The target is the Smr domain-containing protein from Dielma fastidiosa.

Target sequence: MRKTIDLHGCLTSQAKAYLLKTLDSCPSSVSELVVIHGSNHGDKLAQLVRKQIKHPRISKIFLTMNPGETILELKAVKTGIKK

Starting nanobody, numbered sequentially along the chain: QVQLQESGGGLVQAGGSLRLSCAASERLDGFSLVGWFRQGPGKEREFAAAIQWLLGRTYYADSVKGRFTISRDNDKNTVYLQMNSLKPDDTAVYYCAADLSDRIGLFRRLKLDHYWGQGTQVTVSS

A model of the two together, with the target as the first chain:
């Protein structure tokens, strides 16, 4: 399954917290997280999503033809995985 | 598959209040938007209110702003709709909805594949 979140209107610190909480609570059945962040001035959100975020659920980062979005490929959550 | 179950509907006089509840069989914190739609007699289903589960940000249709309040209780895995100052035009079946997307524009225009409850009837008499 695919989940989508939109970071527009968030401060960078709020966006980071929201993205991490989303990844923490994301059902194991979700294999892709689509993150909408924009592409204009204020590239801070794109850099956050593509370069800075770290989370054990993330296996790959994909760009699409929409520069205002990024796809995070997610691995399944396993019992006992330290994070 | 999440199962959503509404409760709290009923008959109320104009000016009165009701509180709707929607309980879920799976964790609502795994969803992005959770909210309420309504369908009046002979009308299409329309957006009433939504809450972005993790951030707590709320959204309202213009027709209910100031009268309805959406809230959530993560521990009880439940979303609420407090409806005050009810009018006959608020008469509808109210549906709970949840979605994996937080794109409110698509959510409120029914452009997403929402999970739906069975609905609860609210009837506001003159």
């Amino acid at each position: 399954m695919r989940k989508t979140i939109d970071l527009h209107g968030c401060l960078t610190s709020q966006a980071k917290a929201y993205l991490l909480k989303t990844l923490d609570s994301c059902p194991s059945s979700v294999s892709e997280l689509v993150v909408i962040h924009g592409s204009n001035h204020g590239d801070k959100l794109a850099q956050l999503v593509r370069k800075q975020i770290k989370h054990p659920r993330i296996s790959k980062i994909f760009l699409t033809m929409n520069p205002g979005e990024t796809i995070l490929e997610l691995k399944a959550v396993k019992t006992g995985i330290k994070k | 598959q999440v199962q959503l179950q509404e409760s709290g509907g009923g008959l109320v006089q104009a000016g009165g209040s009701l509180r709707l509840s929607c309980a879920a069989s799976e964790r609502l914190d795994g969803f992005s938007l959770v909210g309420w739609f309504r369908q009046g007699p002979g009308k299409e289903r329309e957006f009433a209110a939504a809450i972005q589960w993790l951030l707590g940000r709320t959204y309202y249709a213009d027709s209910v702003k100031g009268r309805f309040t959406i809230s959530r209780d993560n521990d009880k895995n439940t979303v609420y709709l407090q409806m005050n100052s009810l009018k006959p035009d608020d008469t509808a079946v109210y549906y709970c909805a949840a979605d994996l997307s937080d794109r409110i524009g698509l959510f409120r225009r029914l452009k997403l594949d929402h999970y739906w409850g069975q609905g609860t009837q609210v009837t506001v008499s003159s």

Every structure and binding effect described here is a computed prediction, and none has been measured.

## Step 1: Asp29 and Ser101

Aspartate 29 to leucine and serine 101 to leucine are evaluated together, and the predicted effect on binding is strongly unfavorable. In the starting nanobody, Asp29 in CDR1 makes a backbone hydrogen bond to the target's Ser25, while Ser101 in CDR3 only grazes the target's Thr4. The edited binder cannot be placed reliably, so neither leucine can be singled out. The starting design remains the running best.

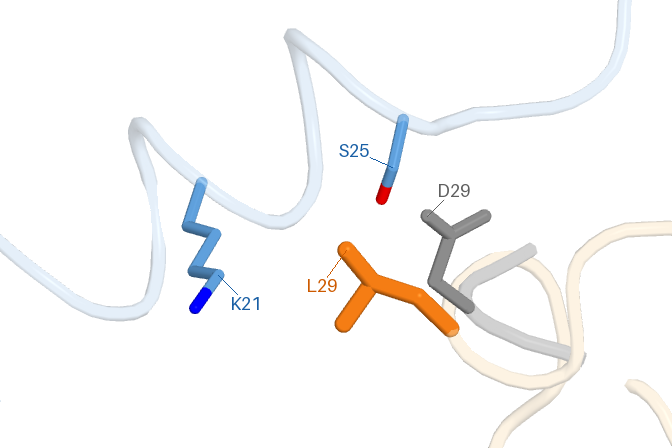
Aspartate 29 to leucine near the target's Lys21 and Ser25, with the old side chain gray, the new one orange and target residues blue. The close-ups each come from a single predicted structure, whose polar contacts are dashed; the text follows the consensus of the predictions, so the two can differ.

## Step 2: Leu54 and Asp102

As far as predicted binding goes, leucine 54 to asparagine with aspartate 102 to asparagine is highly detrimental. Leu54 in CDR2 rests against Tyr18, Lys21 and Thr22 on the target's helix. Asp102 in CDR3 pairs backbone to backbone with the target's Thr4, lies against Ile5, and hydrogen bonds to Tyr18 and the backbone of Asp6.

The variant has no dependable binding mode and is dropped. Making a hydrophobic contact polar could be responsible, as could replacing a carboxylate that accepts hydrogen bonds with a neutral amide.

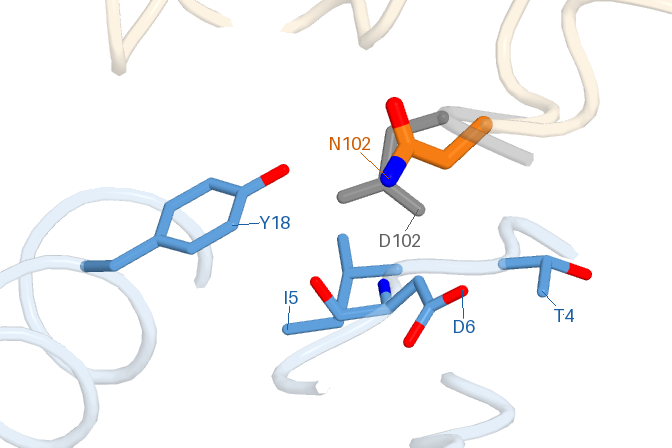
Aspartate 102 to asparagine, with the target's Thr4, Ile5, Asp6 and Tyr18.

## Step 3: Leu55

Here leucine 55 to phenylalanine is examined, and predicted binding is greatly diminished. Leu55 in CDR2 leans on the target's Tyr18. Aromatic rings often sit well together, but this edit alone leaves the complex without a trustworthy arrangement. The space beside Tyr18 may suit leucine's shape better than a broad, rigid ring. Leucine stays.

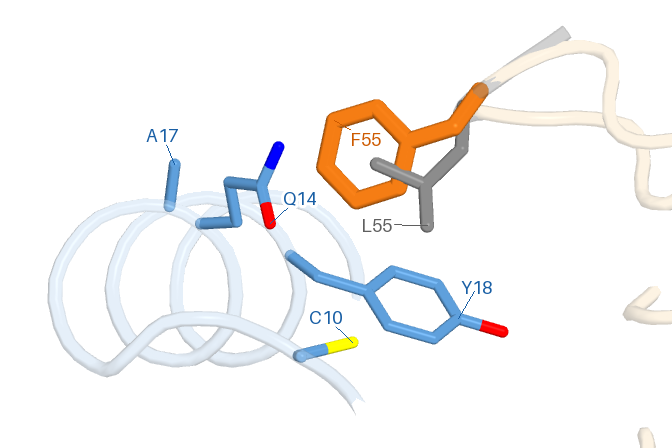
Leucine 55 to phenylalanine, with the target's Cys10, Gln14, Ala17 and Tyr18.

## Step 4: Asp29

The modeled complex suggests that aspartate 29 to leucine, on its own, loosens binding versus the running best. Leucine touches the target's Ser25, but the backbone hydrogen bond is gone. A side chain can influence how its loop sits, and that may be the cost here. Asp29 is retained. The milder loss than in step 1 suggests that Leu101 added to the damage there.

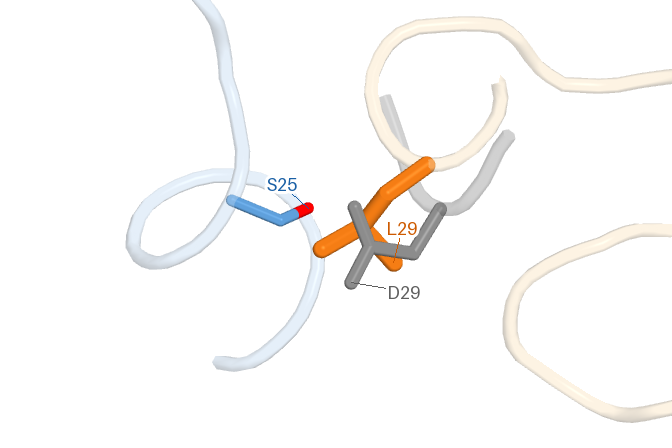
Aspartate 29 to leucine beside the target's Ser25.

## Step 5: Asp29 and Gly30

Aspartate 29 to tyrosine and glycine 30 to serine are assessed as a pair, and the computed verdict is strongly unfavorable. Both original residues hydrogen bond through the backbone, Asp29 to the target's Ser25 and Gly30 to its Lys3. No convincing complex emerges after the edits, and neither is kept. Tyrosine's bulk or the loss of glycine's flexibility could each distort CDR1.

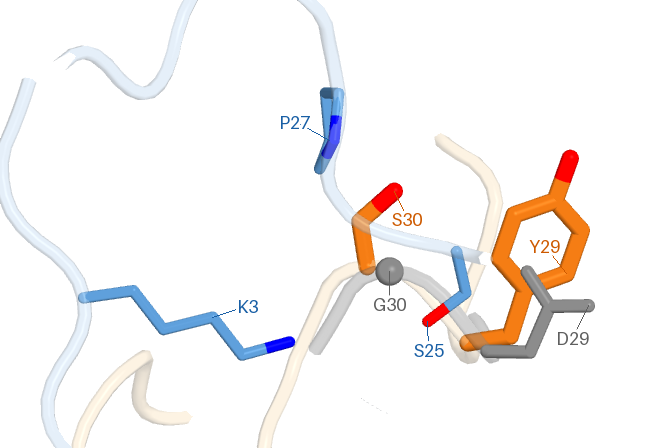
Glycine 30 to serine and aspartate 29 to tyrosine, with the target's Lys3, Ser25 and Pro27.

## Step 6: Ser32 and Leu55

For predicted binding, serine 32 to leucine with leucine 55 to phenylalanine is very detrimental. Ser32 in CDR1 skims the target's strand from Lys3 to Ile5, and Leu55 meets Tyr18. The variant's placement is uncertain, and it is discarded. Phe55 produced such a result by itself, so we learn little about Leu32.

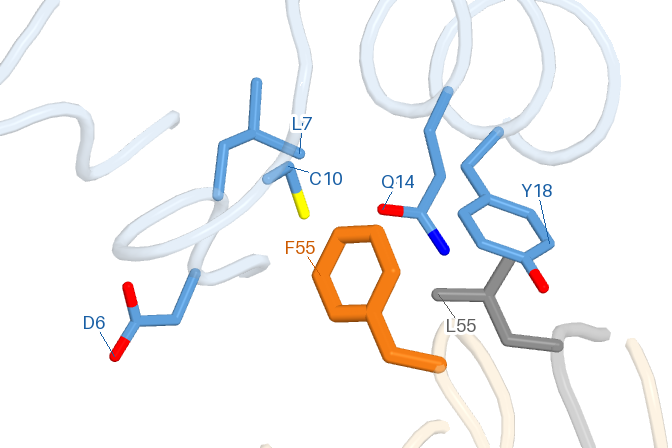
Leucine 55 to phenylalanine, with the target's Asp6, Leu7, Cys10, Gln14 and Tyr18.

## Step 7: Arg57

Next comes arginine 57 to glycine, and predicted binding is essentially unaffected. Arg57 in CDR2 only brushes the target's loop at His8 and Gly9. Glycine makes no lasting contact, while the binder's Arg103 picks up one with the target's Ile36. The long side chain at 57 appears to contribute little, but the edit offers no gain and is not adopted.

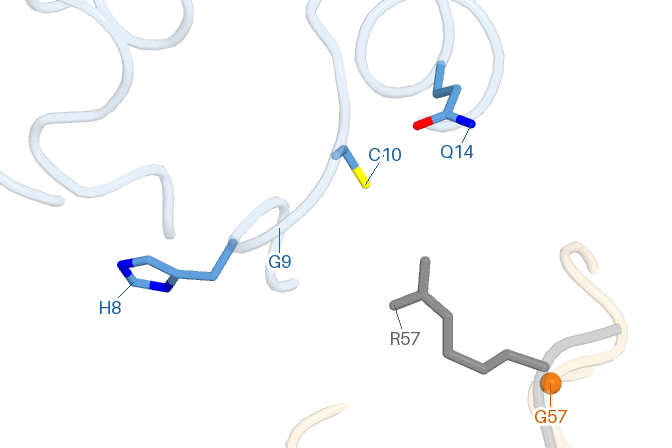
Arginine 57 to glycine, with the target's His8, Gly9, Cys10 and Gln14.

## Step 8: Leu54 and Gly105

The model suggests that leucine 54 to isoleucine with glycine 105 to glutamate tightens binding versus the running best. Ile54 covers the same target residues as leucine: Tyr18, Lys21 and Thr22. Position 105 in CDR3 has no persistent contact before or after.

The contacts therefore don't explain the gain. Isoleucine might fit the helix more snugly, or glutamate might steady CDR3, and neither edit is tested alone. Both enter the running best.

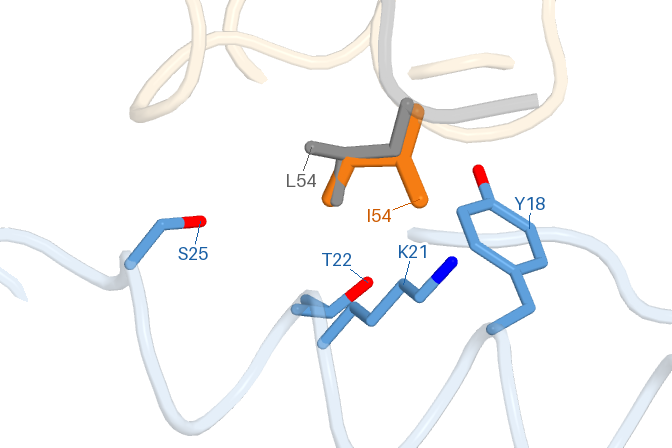
Leucine 54 to isoleucine, with the target's Tyr18, Lys21, Thr22 and Ser25.

## Step 9: Gln52

Glutamine 52 to asparagine is evaluated, and the predicted effect on binding is favorable. This CDR2 residue hydrogen bonds to the target's Tyr18 in both versions. Asparagine carries the same amide on a shorter arm, which may make the bond with less freedom of movement to give up. The gain comes even though the binder's Ser32 loses a hydrogen bond to the backbone of the target's Thr4. Asn52 is carried forward.

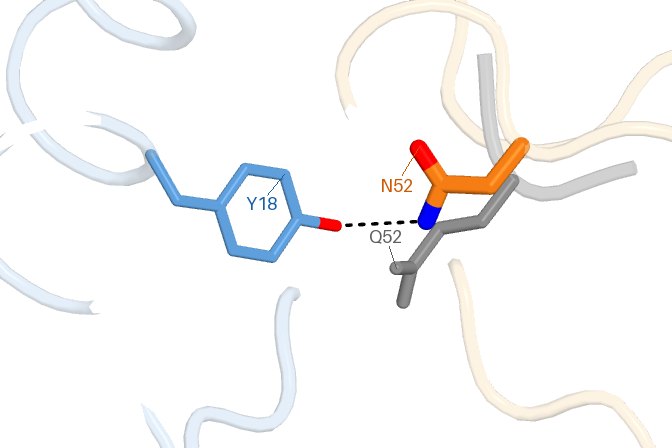
Glutamine 52 to asparagine beside the target's Tyr18.

## Step 10: Asp29 and Asn52

In terms of computed binding, aspartate 29 to tryptophan with asparagine 52 to tyrosine is severely detrimental. Large aromatics replace small polar residues that hydrogen bond to the target's Ser25 and Tyr18, respectively. The binder no longer settles into a credible position. Crowding at either site is plausible, and both edits are dropped.

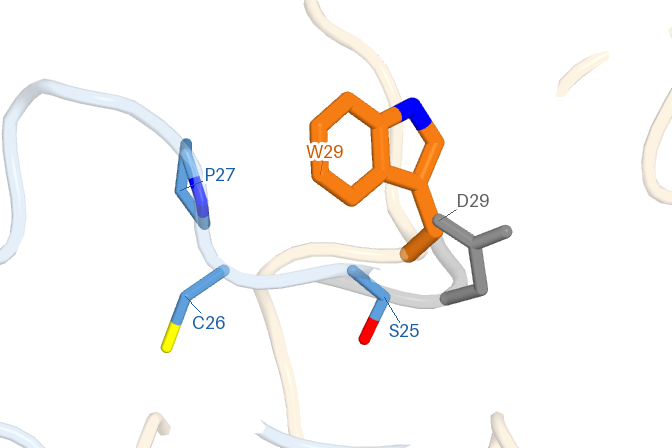
Aspartate 29 to tryptophan, with the target's Ser25, Cys26 and Pro27.

## Step 11: Ile54

Here isoleucine 54 to proline is tested, and modeled binding is diminished. Proline still meets the target's Tyr18 but loses Lys21 and Thr22, and the binder's Arg103 also loses touch with the target's Thr4. Proline's ring folds back onto its own backbone, so it probably lacks the reach of leucine or isoleucine along the helix. Ile54 stays.

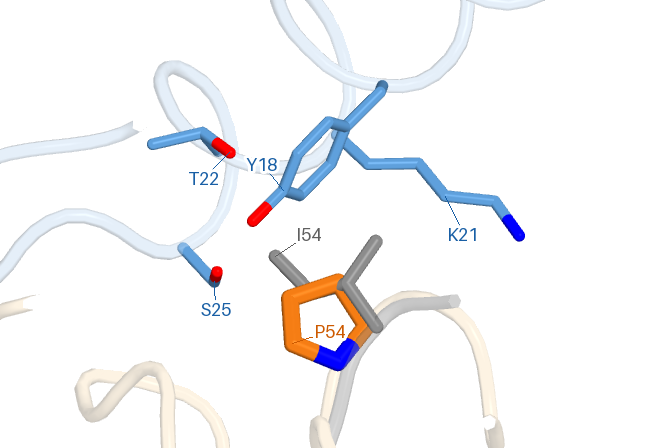
Isoleucine 54 to proline, with the target's Tyr18, Lys21, Thr22 and Ser25.

## Step 12: Arg103

The modeled complex indicates that arginine 103 to aspartate loosens binding substantially. Arg103 in CDR3 lies against the target's strand residues Thr4 and Ile36, and aspartate keeps neither contact. Both partners are uncharged, so arginine's length may be what serves it here, although the reversed charge could also matter. Arginine is retained.

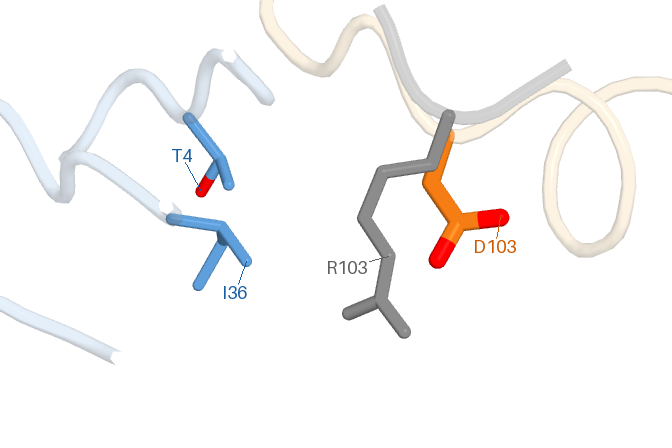
Arginine 103 to aspartate, with the target's Thr4 and Ile36.

## Step 13: Ser101

Serine 101 to asparagine is assessed, and the prediction for binding is neutral. Where serine only grazed the target's Thr4, asparagine sits against it and hydrogen bonds to its side chain and backbone. The binder's Ser32 regains its bond to Thr4 and Leu55 reaches the target's Cys10, while Asp102 stops resting against the target's Asp6.

New hydrogen bonds need not pay off, perhaps because polar groups must give up water to form them. The running best is unchanged.

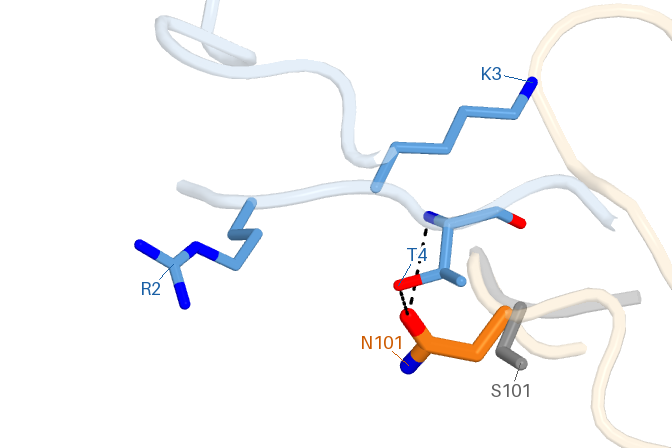
Serine 101 to asparagine, with the target's Arg2, Lys3 and Thr4.

## Step 14: Ser32 and Arg103

Where predicted binding is concerned, serine 32 to glycine with arginine 103 to asparagine is detrimental. Gly32 keeps only a faint touch on the target's Lys3, and Asn103 loses Thr4 and Ile36. The binder's Leu100 also loses its backbone pairing with Thr4. A short residue at 103 again fails to reach the target, though Gly32 may share the blame. Neither edit is kept.

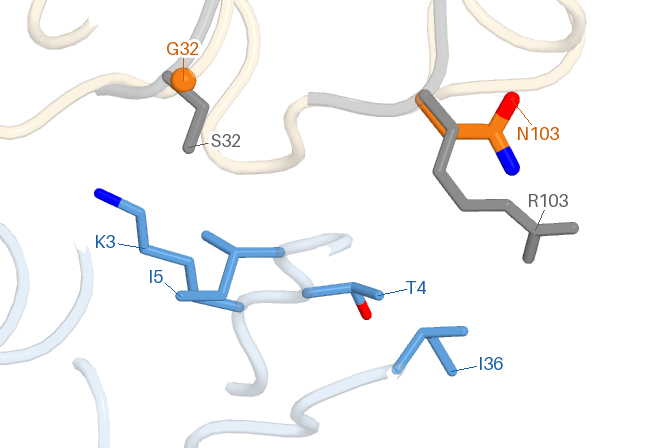
Serine 32 to glycine and arginine 103 to asparagine, with the target's Lys3, Thr4, Ile5 and Ile36.

## Step 15: Leu55

This step examines leucine 55 to isoleucine, and predicted binding is weakened. Isoleucine still touches the target's Tyr18, but its neighbor Ile54 loses the target's Thr22. Branching closer to the backbone may shift CDR2 on the helix. Along with phenylalanine's result, this suggests that position 55 needs a particular shape as well as hydrophobicity. Leucine remains.

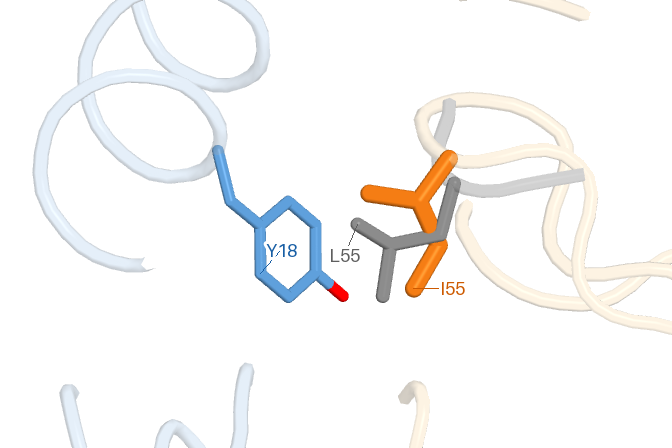
Leucine 55 to isoleucine beside the target's Tyr18.

## Step 16: Lys111

The model suggests that lysine 111 to leucine leaves binding about the same as in the running best. Neither side chain at this CDR3 position makes sustained contact with the target, which probably explains why removing a charge matters so little. The edit is not carried forward.

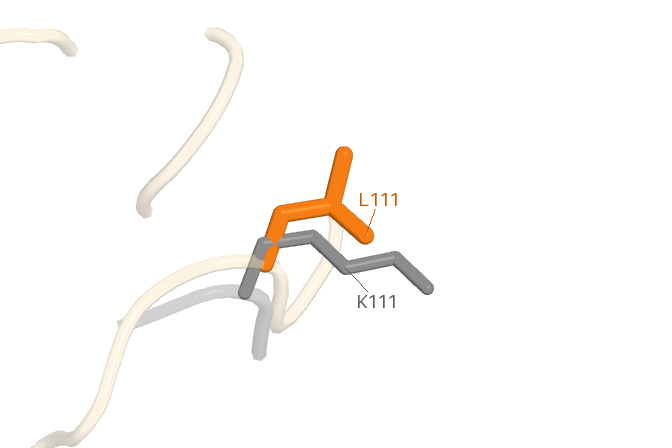
Lysine 111 to leucine, with no target residue close enough to draw.

## Step 17: Ser101

Serine 101 to histidine is evaluated, and the predicted effect on binding is favorable. In place of serine's glancing contact, histidine hydrogen bonds to the target's Thr4 and lies along Arg2, Lys3 and Thr4. As with asparagine, the binder's Ser32 bonds to Thr4, Leu55 reaches Cys10, and Asp102 stops resting against Asp6. Arg103 also gives up the target's Ile36.

Asparagine bonded to Thr4 without a predicted benefit, so the likely difference is the ring's wider coverage of the strand. His101 joins the running best.

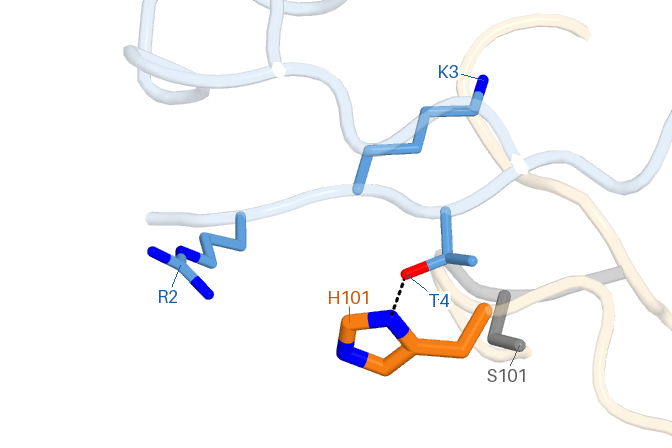
Serine 101 to histidine, with the target's Arg2, Lys3 and Thr4.

## The resulting design

The best design overall carries glutamine 52 to asparagine, leucine 54 to isoleucine, serine 101 to histidine and glycine 105 to glutamate. It is predicted to bind far better than the start, with a confidently modeled interface.

Final sequence: QVQLQESGGGLVQAGGSLRLSCAASERLDGFSLVGWFRQGPGKEREFAAAINWILGRTYYADSVKGRFTISRDNDKNTVYLQMNSLKPDDTAVYYCAADLHDRIELFRRLKLDHYWGQGTQVTVSS

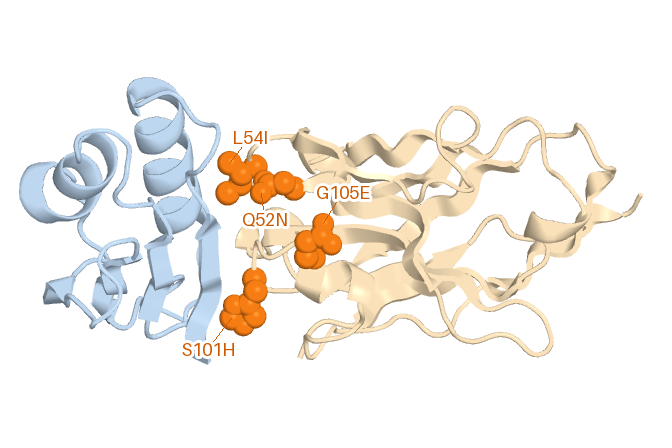
The whole final complex, with the target pale blue, the binder pale orange and side chains that differ from the start as orange spheres.

## What this target wants

The predictions favor a binder that holds both the target's first strand and the helix around Tyr18. On the strand, the binder's Leu100 and Asp102 pair their backbones with Thr4, and Leu100 also covers the target's Met1, Lys3 and Val30. Asp102 links strand and helix by bonding to the backbone of Asp6 and to Tyr18. Position 101 does best with histidine, which combines a hydrogen bond with broad contact, and 103 favors a long arginine.

At the helix, the predictions favor a short amide at binder position 52 to bond with Tyr18, isoleucine or leucine at 54 to span Tyr18, Lys21 and Thr22, and leucine at 55. In CDR1, they favor keeping Asp29, Gly30 and Ser32, which hydrogen bond to the target's Ser25, Lys3 and Thr4, respectively.

They argue against leucine at 29, proline at 54, phenylalanine or isoleucine at 55, and aspartate at 103. Aromatics at 29 or 52 fare poorly too, though only paired edits test them. The edits at 57 and 111, which have little or no hold on the target, make little predicted difference.